# Mutating a minibinder against MraZ

The target was the transcriptional regulator MraZ from a Halothiobacillaceae bacterium.

Target sequence: MGEPVEKLSLRGAAELTLDDKGRMAIPARYREELMRHCGGEIVVTVDYTPGPYLFIYPRPQWETFQARLMELTGFDDGVRMVQRRMLGYAMDTTMDGQGRILISPTLRKEATLDKNTVLIGQNNRFELWNESAWQERNAEVKYSAELLDKLSSLAL

Starting binder: SSERLEAILGAMDDEVRPDFVMFAVMYAIDNDEPQTEEVILEAFKQFVRQAKREAGLADDEDEEEN

This is the structural model for those sequences.
């Protein structure tokens, strides 16, 4: 079976405002591609760890993600944690005729979103960030050198 | 290779395992592969390489995509 024509390449950043009902307008530069690619059908969810952002997937990309995650069922407790959180919060929405999507109150609360957000393209999905958190974000060293050495020996 | 997967799981703590799970899912997506043992082991190699890079321990020999 050949690959569908789904080389979705979402890139760039946009500062956006959520309205008082939790709707946001998808920037115009993405709307045509999203309509062509997925008919405006979107899945919104959280990351597996709590954070000040949401993931916004076009439905085909969400279905691929979900399939690859479900293939790991039974692998270990880490899989169950990811499944419980990301599938449990996942909500369908559809981009309307004005290019807007609704972000539910539950998802806005979980990601601590307020009026001011930043939408970040990540090739096959977006991240929707609390704007202040986006501006304050830092990269940190996550694993000790000793742990990395141990893992490296297992990777050979 | 079952032994390798079990050793890998044993080396990870509760915080590392979900990180690896997410990486493995994204790796399989990026390479259009199902989650076979071989794909999961390769994802683990790339996971470690990426983590070392982010920690400033990057291996200079790895200039090509993996």
């Amino acid at each position: 079976m050949g690959e569908p024509v789904e080389k979705l390449s979402l890139r760039g950043a946009a500062e956006l405002t959520l309205d008082d009902k939790g709707r946001m307008a998808i920037p115009a530069r993405y709307r045509e591609e999203l309509m062509r690619h997925c008919g405006g059908e979107i899945v919104v969810t959280v990351d597996y760890t709590p954070g000040p952002y949401l993931f916004i997937y076009p439905r085909p990309q969400w279905e691929t993600f979900q399939a690859r995650l479900m293939e790991l069922t039974g692998f270990d407790d880490g899989v169950r944690m990811v499944q419980r959180r990301m599938l449990g919060y996942a909500m369908d929405t559809t981009m309307d005729g004005q290019g807007r999507i609704l972000i539910s109150p539950t998802l806005r609360k979980e990601a601590t979103l307020d009026k001011n957000t930043v939408l970040i393209g990540q090739n096959n999905r977006f991240e929707l960030w609390n704007e202040s958190a986006w501006q304050e974000r830092n990269a940190e060293v996550k694993y000790s050198a000793e742990l990395l050495d141990k893992l490296s020996s297992l990777a050979l | 290779s079952s032994e390798r997967l079990e050793a890998i799981l044993g080396a990870m703590d509760d915080e590392v395992r979900p990180d690896f799970v997410m990486f493995a899912v994204m790796y399989a997506i990026d390479n259009d592969e199902p989650q076979t043992e071989e794909v999961i082991l390769e994802a683990f190699k790339q996971f470690v390489r990426q983590a070392k890079r982010e920690a400033g321990l990057a291996d200079d020999e790895d200039e090509e995509e993996n």

All structures and effects on binding described here were predicted by computer, not measured.

## V to Y at position 25, P to K at position 34

Binder V25 sat against target F65, R68 and L69, while loop residue P34 only grazed target R68 and E71. The calculation strongly disfavored this variant and could not place it reliably. Tyrosine may have been too bulky for the valine's site, though losing the rigid proline could also have mattered.

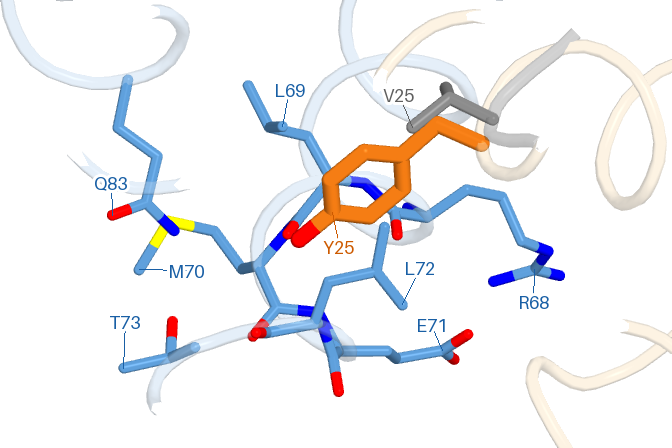
V to Y at position 25, overlaid on the earlier pose near target R68, L69 and L72, with the old side chain gray, the new one orange and target residues blue. Dashes in these pictures mark polar contacts in a single prediction; only those that persist from model to model count as bonds in the text.

## M to W at position 22, F to L at position 44

Binder M22 nestled among target Y48, F65, V82 and M86, and binder F44 covered target L151, L154 and A155. The pair was disfavored, with no dependable pose. A rigid tryptophan may not fit where flexible methionine did, and leucine offers less surface than phenylalanine.

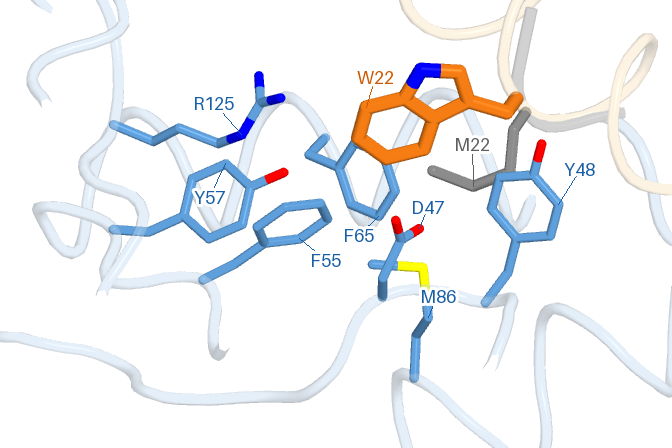
M to W at position 22, with target Y48, F65 and M86.

## A to L at positions 51 and 55

In the binder's third helix, A51 touched target Y143 and A55 brushed target V141 and L148. The calculation was essentially indifferent, so the starting design stayed. Both leucines packed against target L148 and kept their other neighbors, but binder F47 lost target Y143, perhaps cancelling any gain.

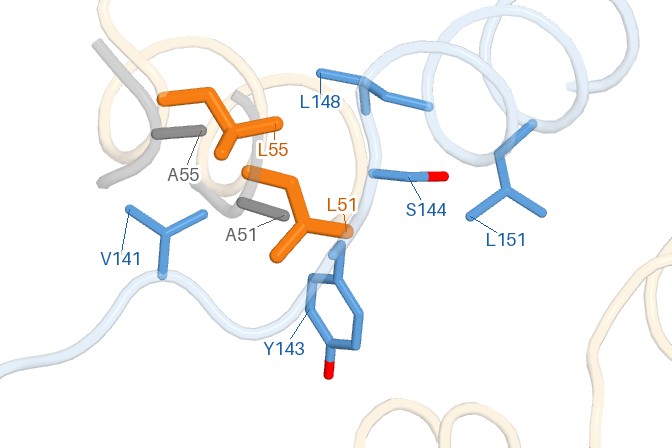
A to L at positions 51 and 55, with target V141, Y143 and L148.

## D to I at position 19, I to F at position 40

Binder D19 hydrogen-bonded to target Y48 and Y143 and formed a salt bridge with target K142. Binder I40 leaned on target L72. This variant was disfavored, and its placement was uncertain. Isoleucine cannot make any of the aspartate's polar bonds, a plausible cause, although the larger residue at 40 may have contributed.

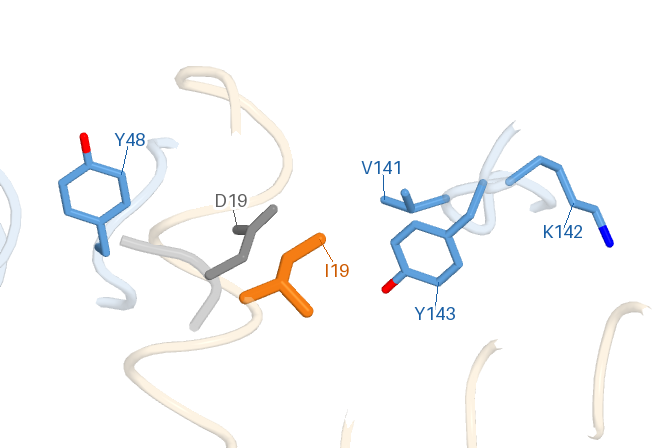
D to I at position 19, with target Y48, K142 and Y143.

## F to Y at position 44, K to L at position 52

Binder F44 lay across target L151, L154 and A155, and binder K52 against target L148. The calculation showed no real preference, and neither mutation was kept. Both residues held their packing, and the tyrosine hydrogen-bonded to the backbone of target L151. Lost contacts with target A155 and A145, from binder K45 and L57, may have offset that bond.

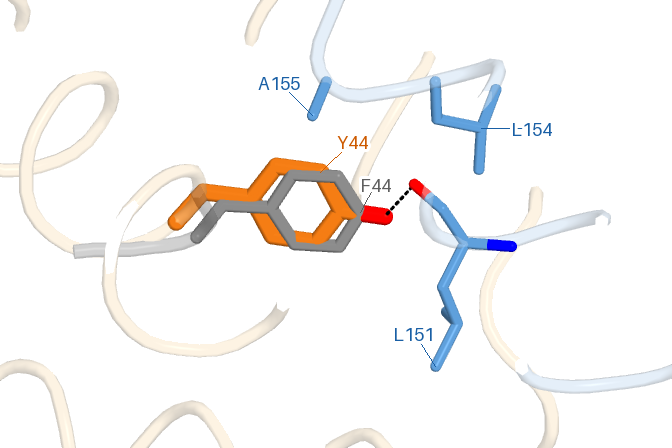
F to Y at position 44, with target L151, L154 and A155.

## P to T at position 18, F to M at position 47

Binder P18, in the second helix, touched target Y48 and M81, and binder F47 touched target Y143. This variant was strongly favored by the calculation and became the best design so far.

The mutated residues actually touched less: T18 kept only target Y48, and M47 hardly reached target Y143. However, binder F20 and V21 gained target F75, and V21 also gained target L72. The helix may have settled better against these hydrophobic residues, though neither mutation can be credited alone.

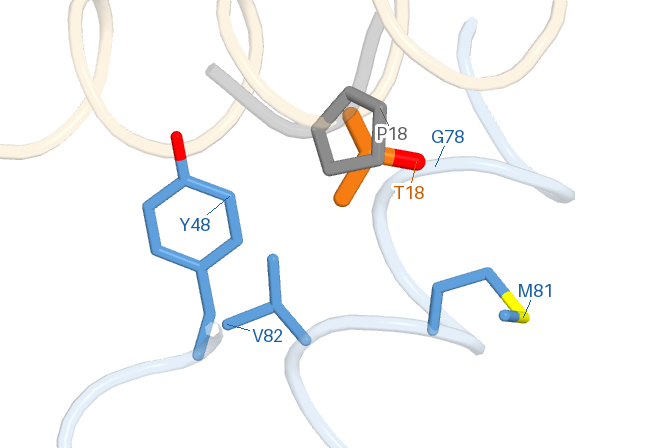
P to T at position 18, with target Y48 and M81.

## Q to V at position 35, V to T at position 48

Binder Q35 rested on target R68, E71 and L72, its side chain hydrogen-bonding to the R68 backbone. Binder V48 met target L151 and S152. The calculation came out heavily against this pair. Valine lost the side-chain bond, and the more polar threonine only skimmed the target, so either could have been responsible.

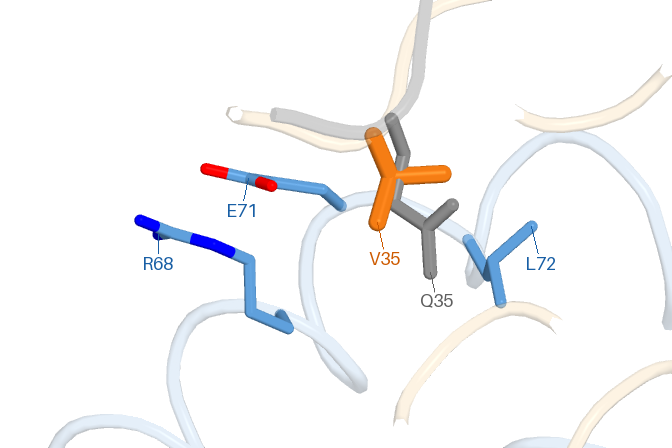
Q to V at position 35, with target R68, E71 and L72.

## F to L at position 44, E to M at position 54

Binder F44 covered target L151, L154 and A155, whereas binder E54 scarcely reached target V141. The variant was disfavored. Neither new residue held a lasting contact, and binder R4 lost its bond to target L156. With leucine now in two disfavored variants, position 44 seemed to need an aromatic ring's reach.

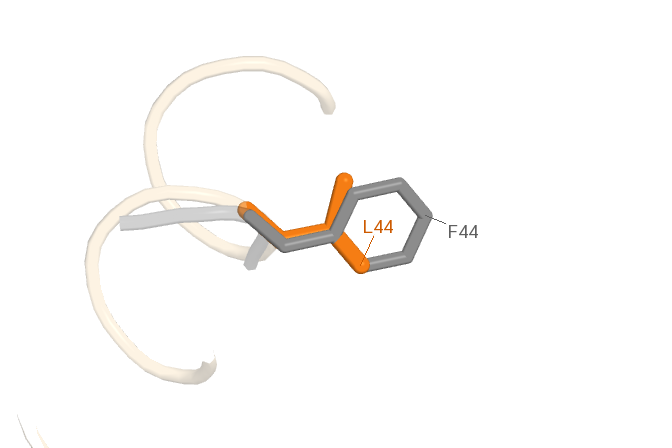
F to L at position 44, with the old binder overlaid on the new pose and no target residue near enough to draw.

## R to E at position 4, F to L at position 20

Binder R4 hydrogen-bonded to the backbone of target L156, and binder F20 packed against target F75. These mutations were strongly disfavored, and both positions lost their hold on the target. Glutamate cannot donate arginine's hydrogen bond, and leucine removed an aromatic pairing, either of which could explain the result.

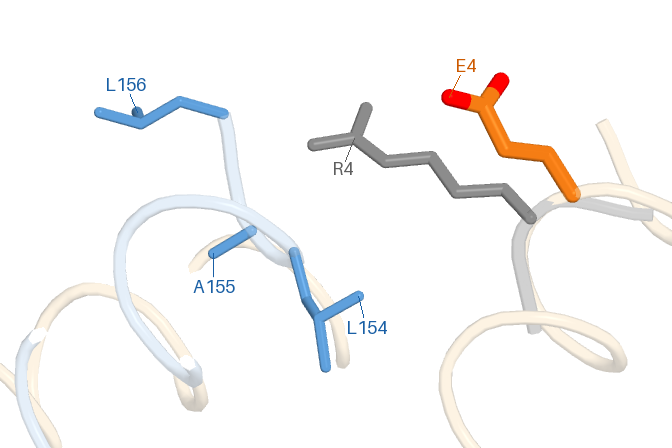
R to E at position 4, with target L154, A155 and L156.

## L to M at position 9, Q to V at position 35

Binder L9 touched target F75, and binder Q35 bonded to the backbone of target R68 and E71. The calculation disfavored the combination. M9 touched target D76 instead, and binder F20 also left F75. V35 kept only the main-chain bond to E71. Thinner hydrophobic packing and the missing bond were both plausible costs.

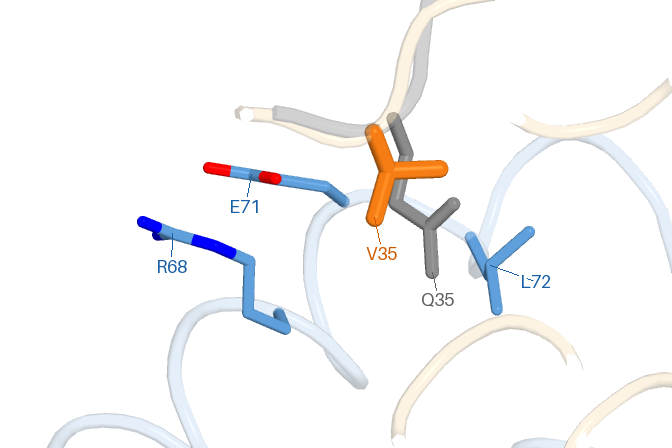
Q to V at position 35, with target R68, E71 and L72.

## R to K at position 4, T to P at position 18

Binder R4 bonded to target L156, and binder T18 touched target Y48. This variant, which restored the original proline, was disfavored. Lysine preserved the bond and proline regained target M81, but binder F20 and V21 lost target F75. That suggested threonine helped seat the helix, though the lysine prevented a clean test.

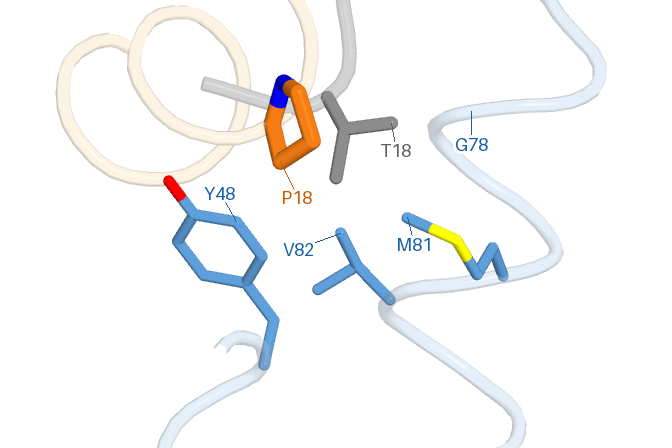
T to P at position 18, with target Y48 and M81.

## V to F at position 25, A to S at position 28

Binder V25 fitted against target F65, R68 and L69, with binder A28 also on R68. The result was strongly disfavored by the calculation. F25 added target L72, but S28 lost its contact, binder T18 left target Y48, and binder L9 and F20 left target F75. The large ring may have pushed the helix out of place.

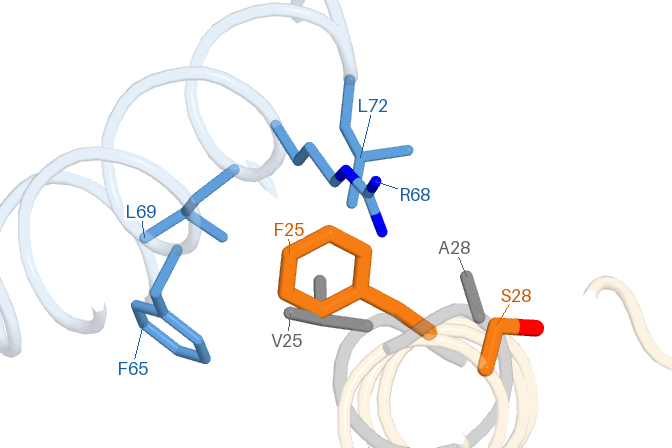
V to F at position 25 and A to S at position 28, with target F65, R68, L69 and L72.

## Q to M at position 35, Q to E at position 50

Binder Q35 packed on target R68, E71 and L72 and bonded to their helix's backbone, while binder Q50 had no stable partner. The calculation disfavored this variant. E50 also stayed clear of the target. M35 kept the packing but lacked the side-chain bond to R68, suggesting that glutamine's amide mattered more than its size.

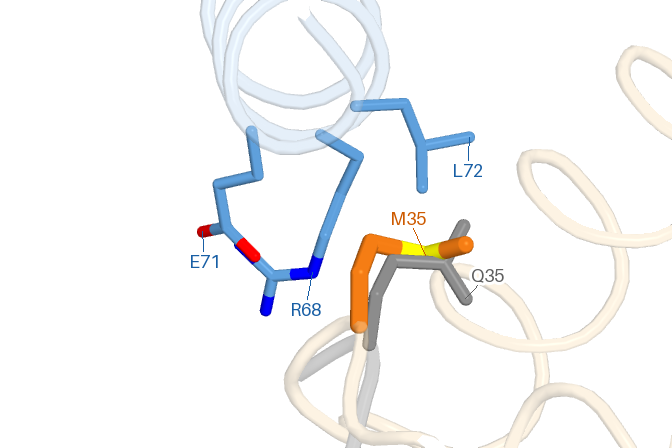
Q to M at position 35, with target R68, E71 and L72.

## R to K at position 4, E to K at position 33

Binder R4 bonded to target L156, and binder E33 lay at the fringe of target R68. This pair was heavily disfavored. K4 kept its bond and the K33 backbone gained one to R68, so the mutated residues' contacts did not explain the outcome. A positive charge beside that arginine may have been repelled.

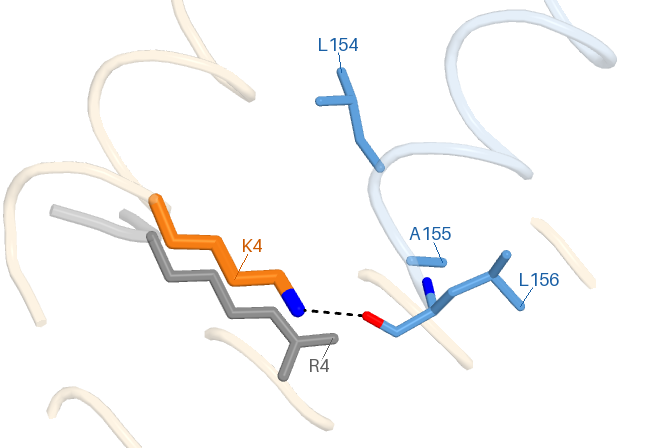
R to K at position 4, with target L154, A155 and L156.

## E to D at position 33, V to L at position 48

Binder E33 only brushed target R68, while binder V48 sat against target L151 and S152. Conservative as they were, these mutations were strongly disfavored and left no trustworthy pose. Given the earlier threonine variant, position 48 may need both valine's shape and its nonpolar surface, although it never changed alone.

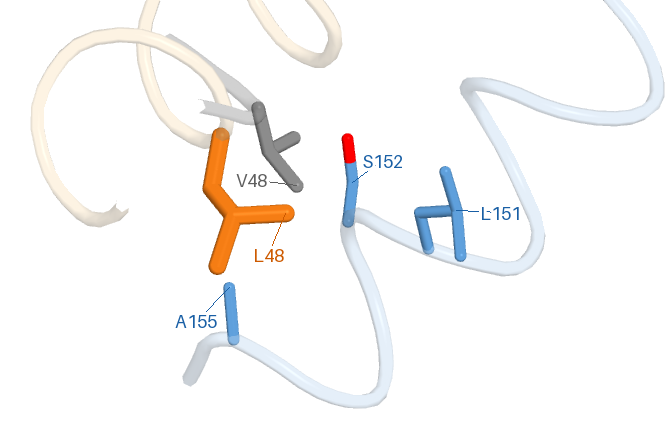
V to L at position 48, overlaid on the earlier pose near target L151, S152 and A155.

## R to K at position 4, Q to V at position 35

Binder R4 and Q35 reached the target backbone with their side chains, at L156 and R68 respectively. The calculation strongly disfavored replacing them. K4 added a bond to target L154, but V35 lost the R68 bond and its packing on target E71. As in every variant at position 35, the missing amide was a likely cost.

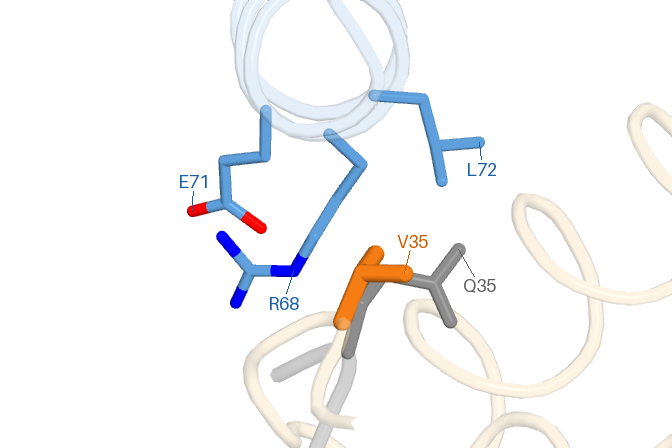
Q to V at position 35, with target R68, E71 and L72.

## M to D at position 26, I to V at position 29

Binder M26 lay against target F65 and R125, and binder I29 against target F65 and R68. The calculation favored this variant, making it the best design so far. D26 formed a salt bridge with R125, while V29 kept its neighbors and added target T64. Binder A11 and M12 also gained target K150 and L151. Charge pairing plausibly helped, but so might the smaller valine.

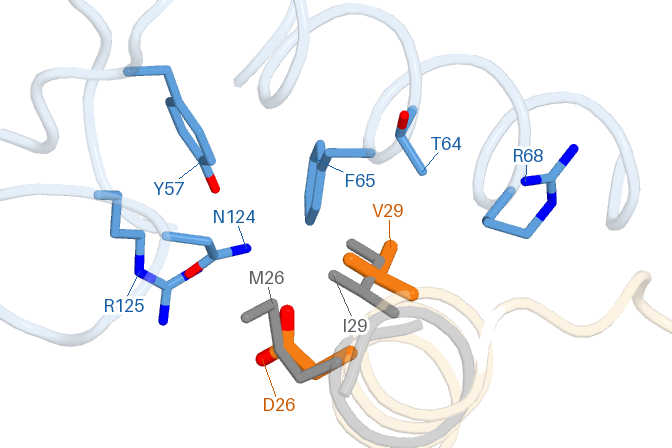
M to D at position 26 and I to V at position 29, with target T64, F65, R68 and R125.

## V to E at position 25, A to F at position 51

Binder V25 packed against target F65, R68 and L69, and binder A51 against target Y143. The variant was strongly disfavored, with no reliable placement. Despite the nearby arginine, glutamate probably suited this largely nonpolar site poorly, and phenylalanine may have crowded position 51.

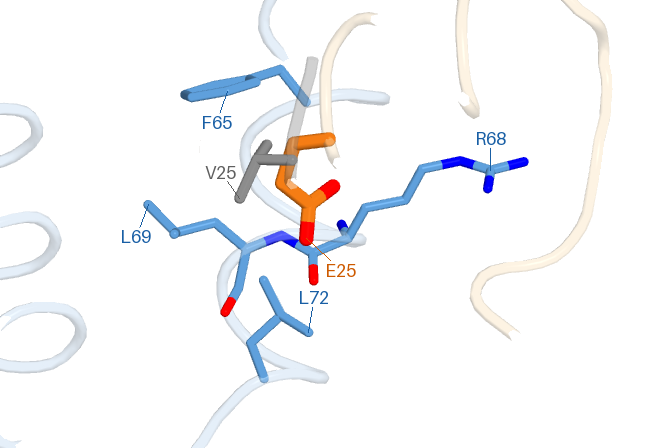
V to E at position 25, with target F65, R68, L69 and L72.

## The resulting design

The best design overall carried P to T at position 18, M to D at position 26, I to V at position 29 and F to M at position 47. The calculation strongly favored it over the start and predicted its interface confidently.

Final binder: SSERLEAILGAMDDEVRTDFVMFAVDYAVDNDEPQTEEVILEAFKQMVRQAKREAGLADDEDEEEN

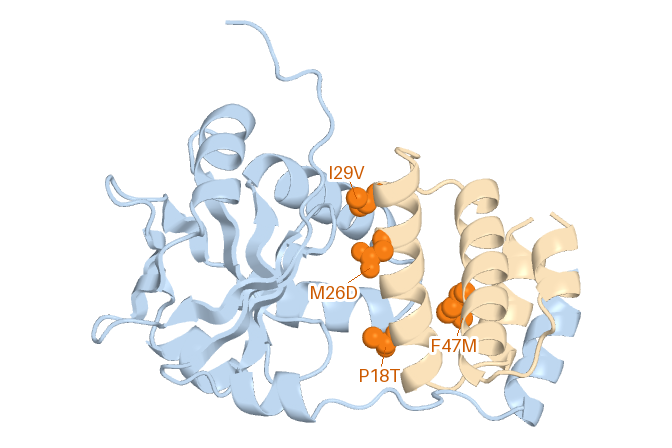
The final complex, with the target pale blue, the binder pale orange and the mutated side chains as orange spheres.

## What MraZ wants from a binder

Mutations came in pairs, so these preferences are inferences. The predictions favored well-fitted hydrophobic side chains along the binder's second helix: F20 and V21 on target F75, flexible M22 by target Y48, F65 and M86, and compact V25 and V29 against target F65 and R68. In the third helix, they favored an aromatic residue at 44 and valine at 48, facing target L151.

The favored polar residues had specific partners: binder D19 with target Y48, K142 and Y143, binder D26 with target R125, and binder R4 and Q35 with the target backbone. The calculation also preferred binder T18 with M47 to the original pair.

The predictions argued against bulk at binder positions 22 and 25, charge at 25, leucine at 44, and nonpolar replacements for D19 or Q35. Extra contacts were not enough when packing elsewhere was lost.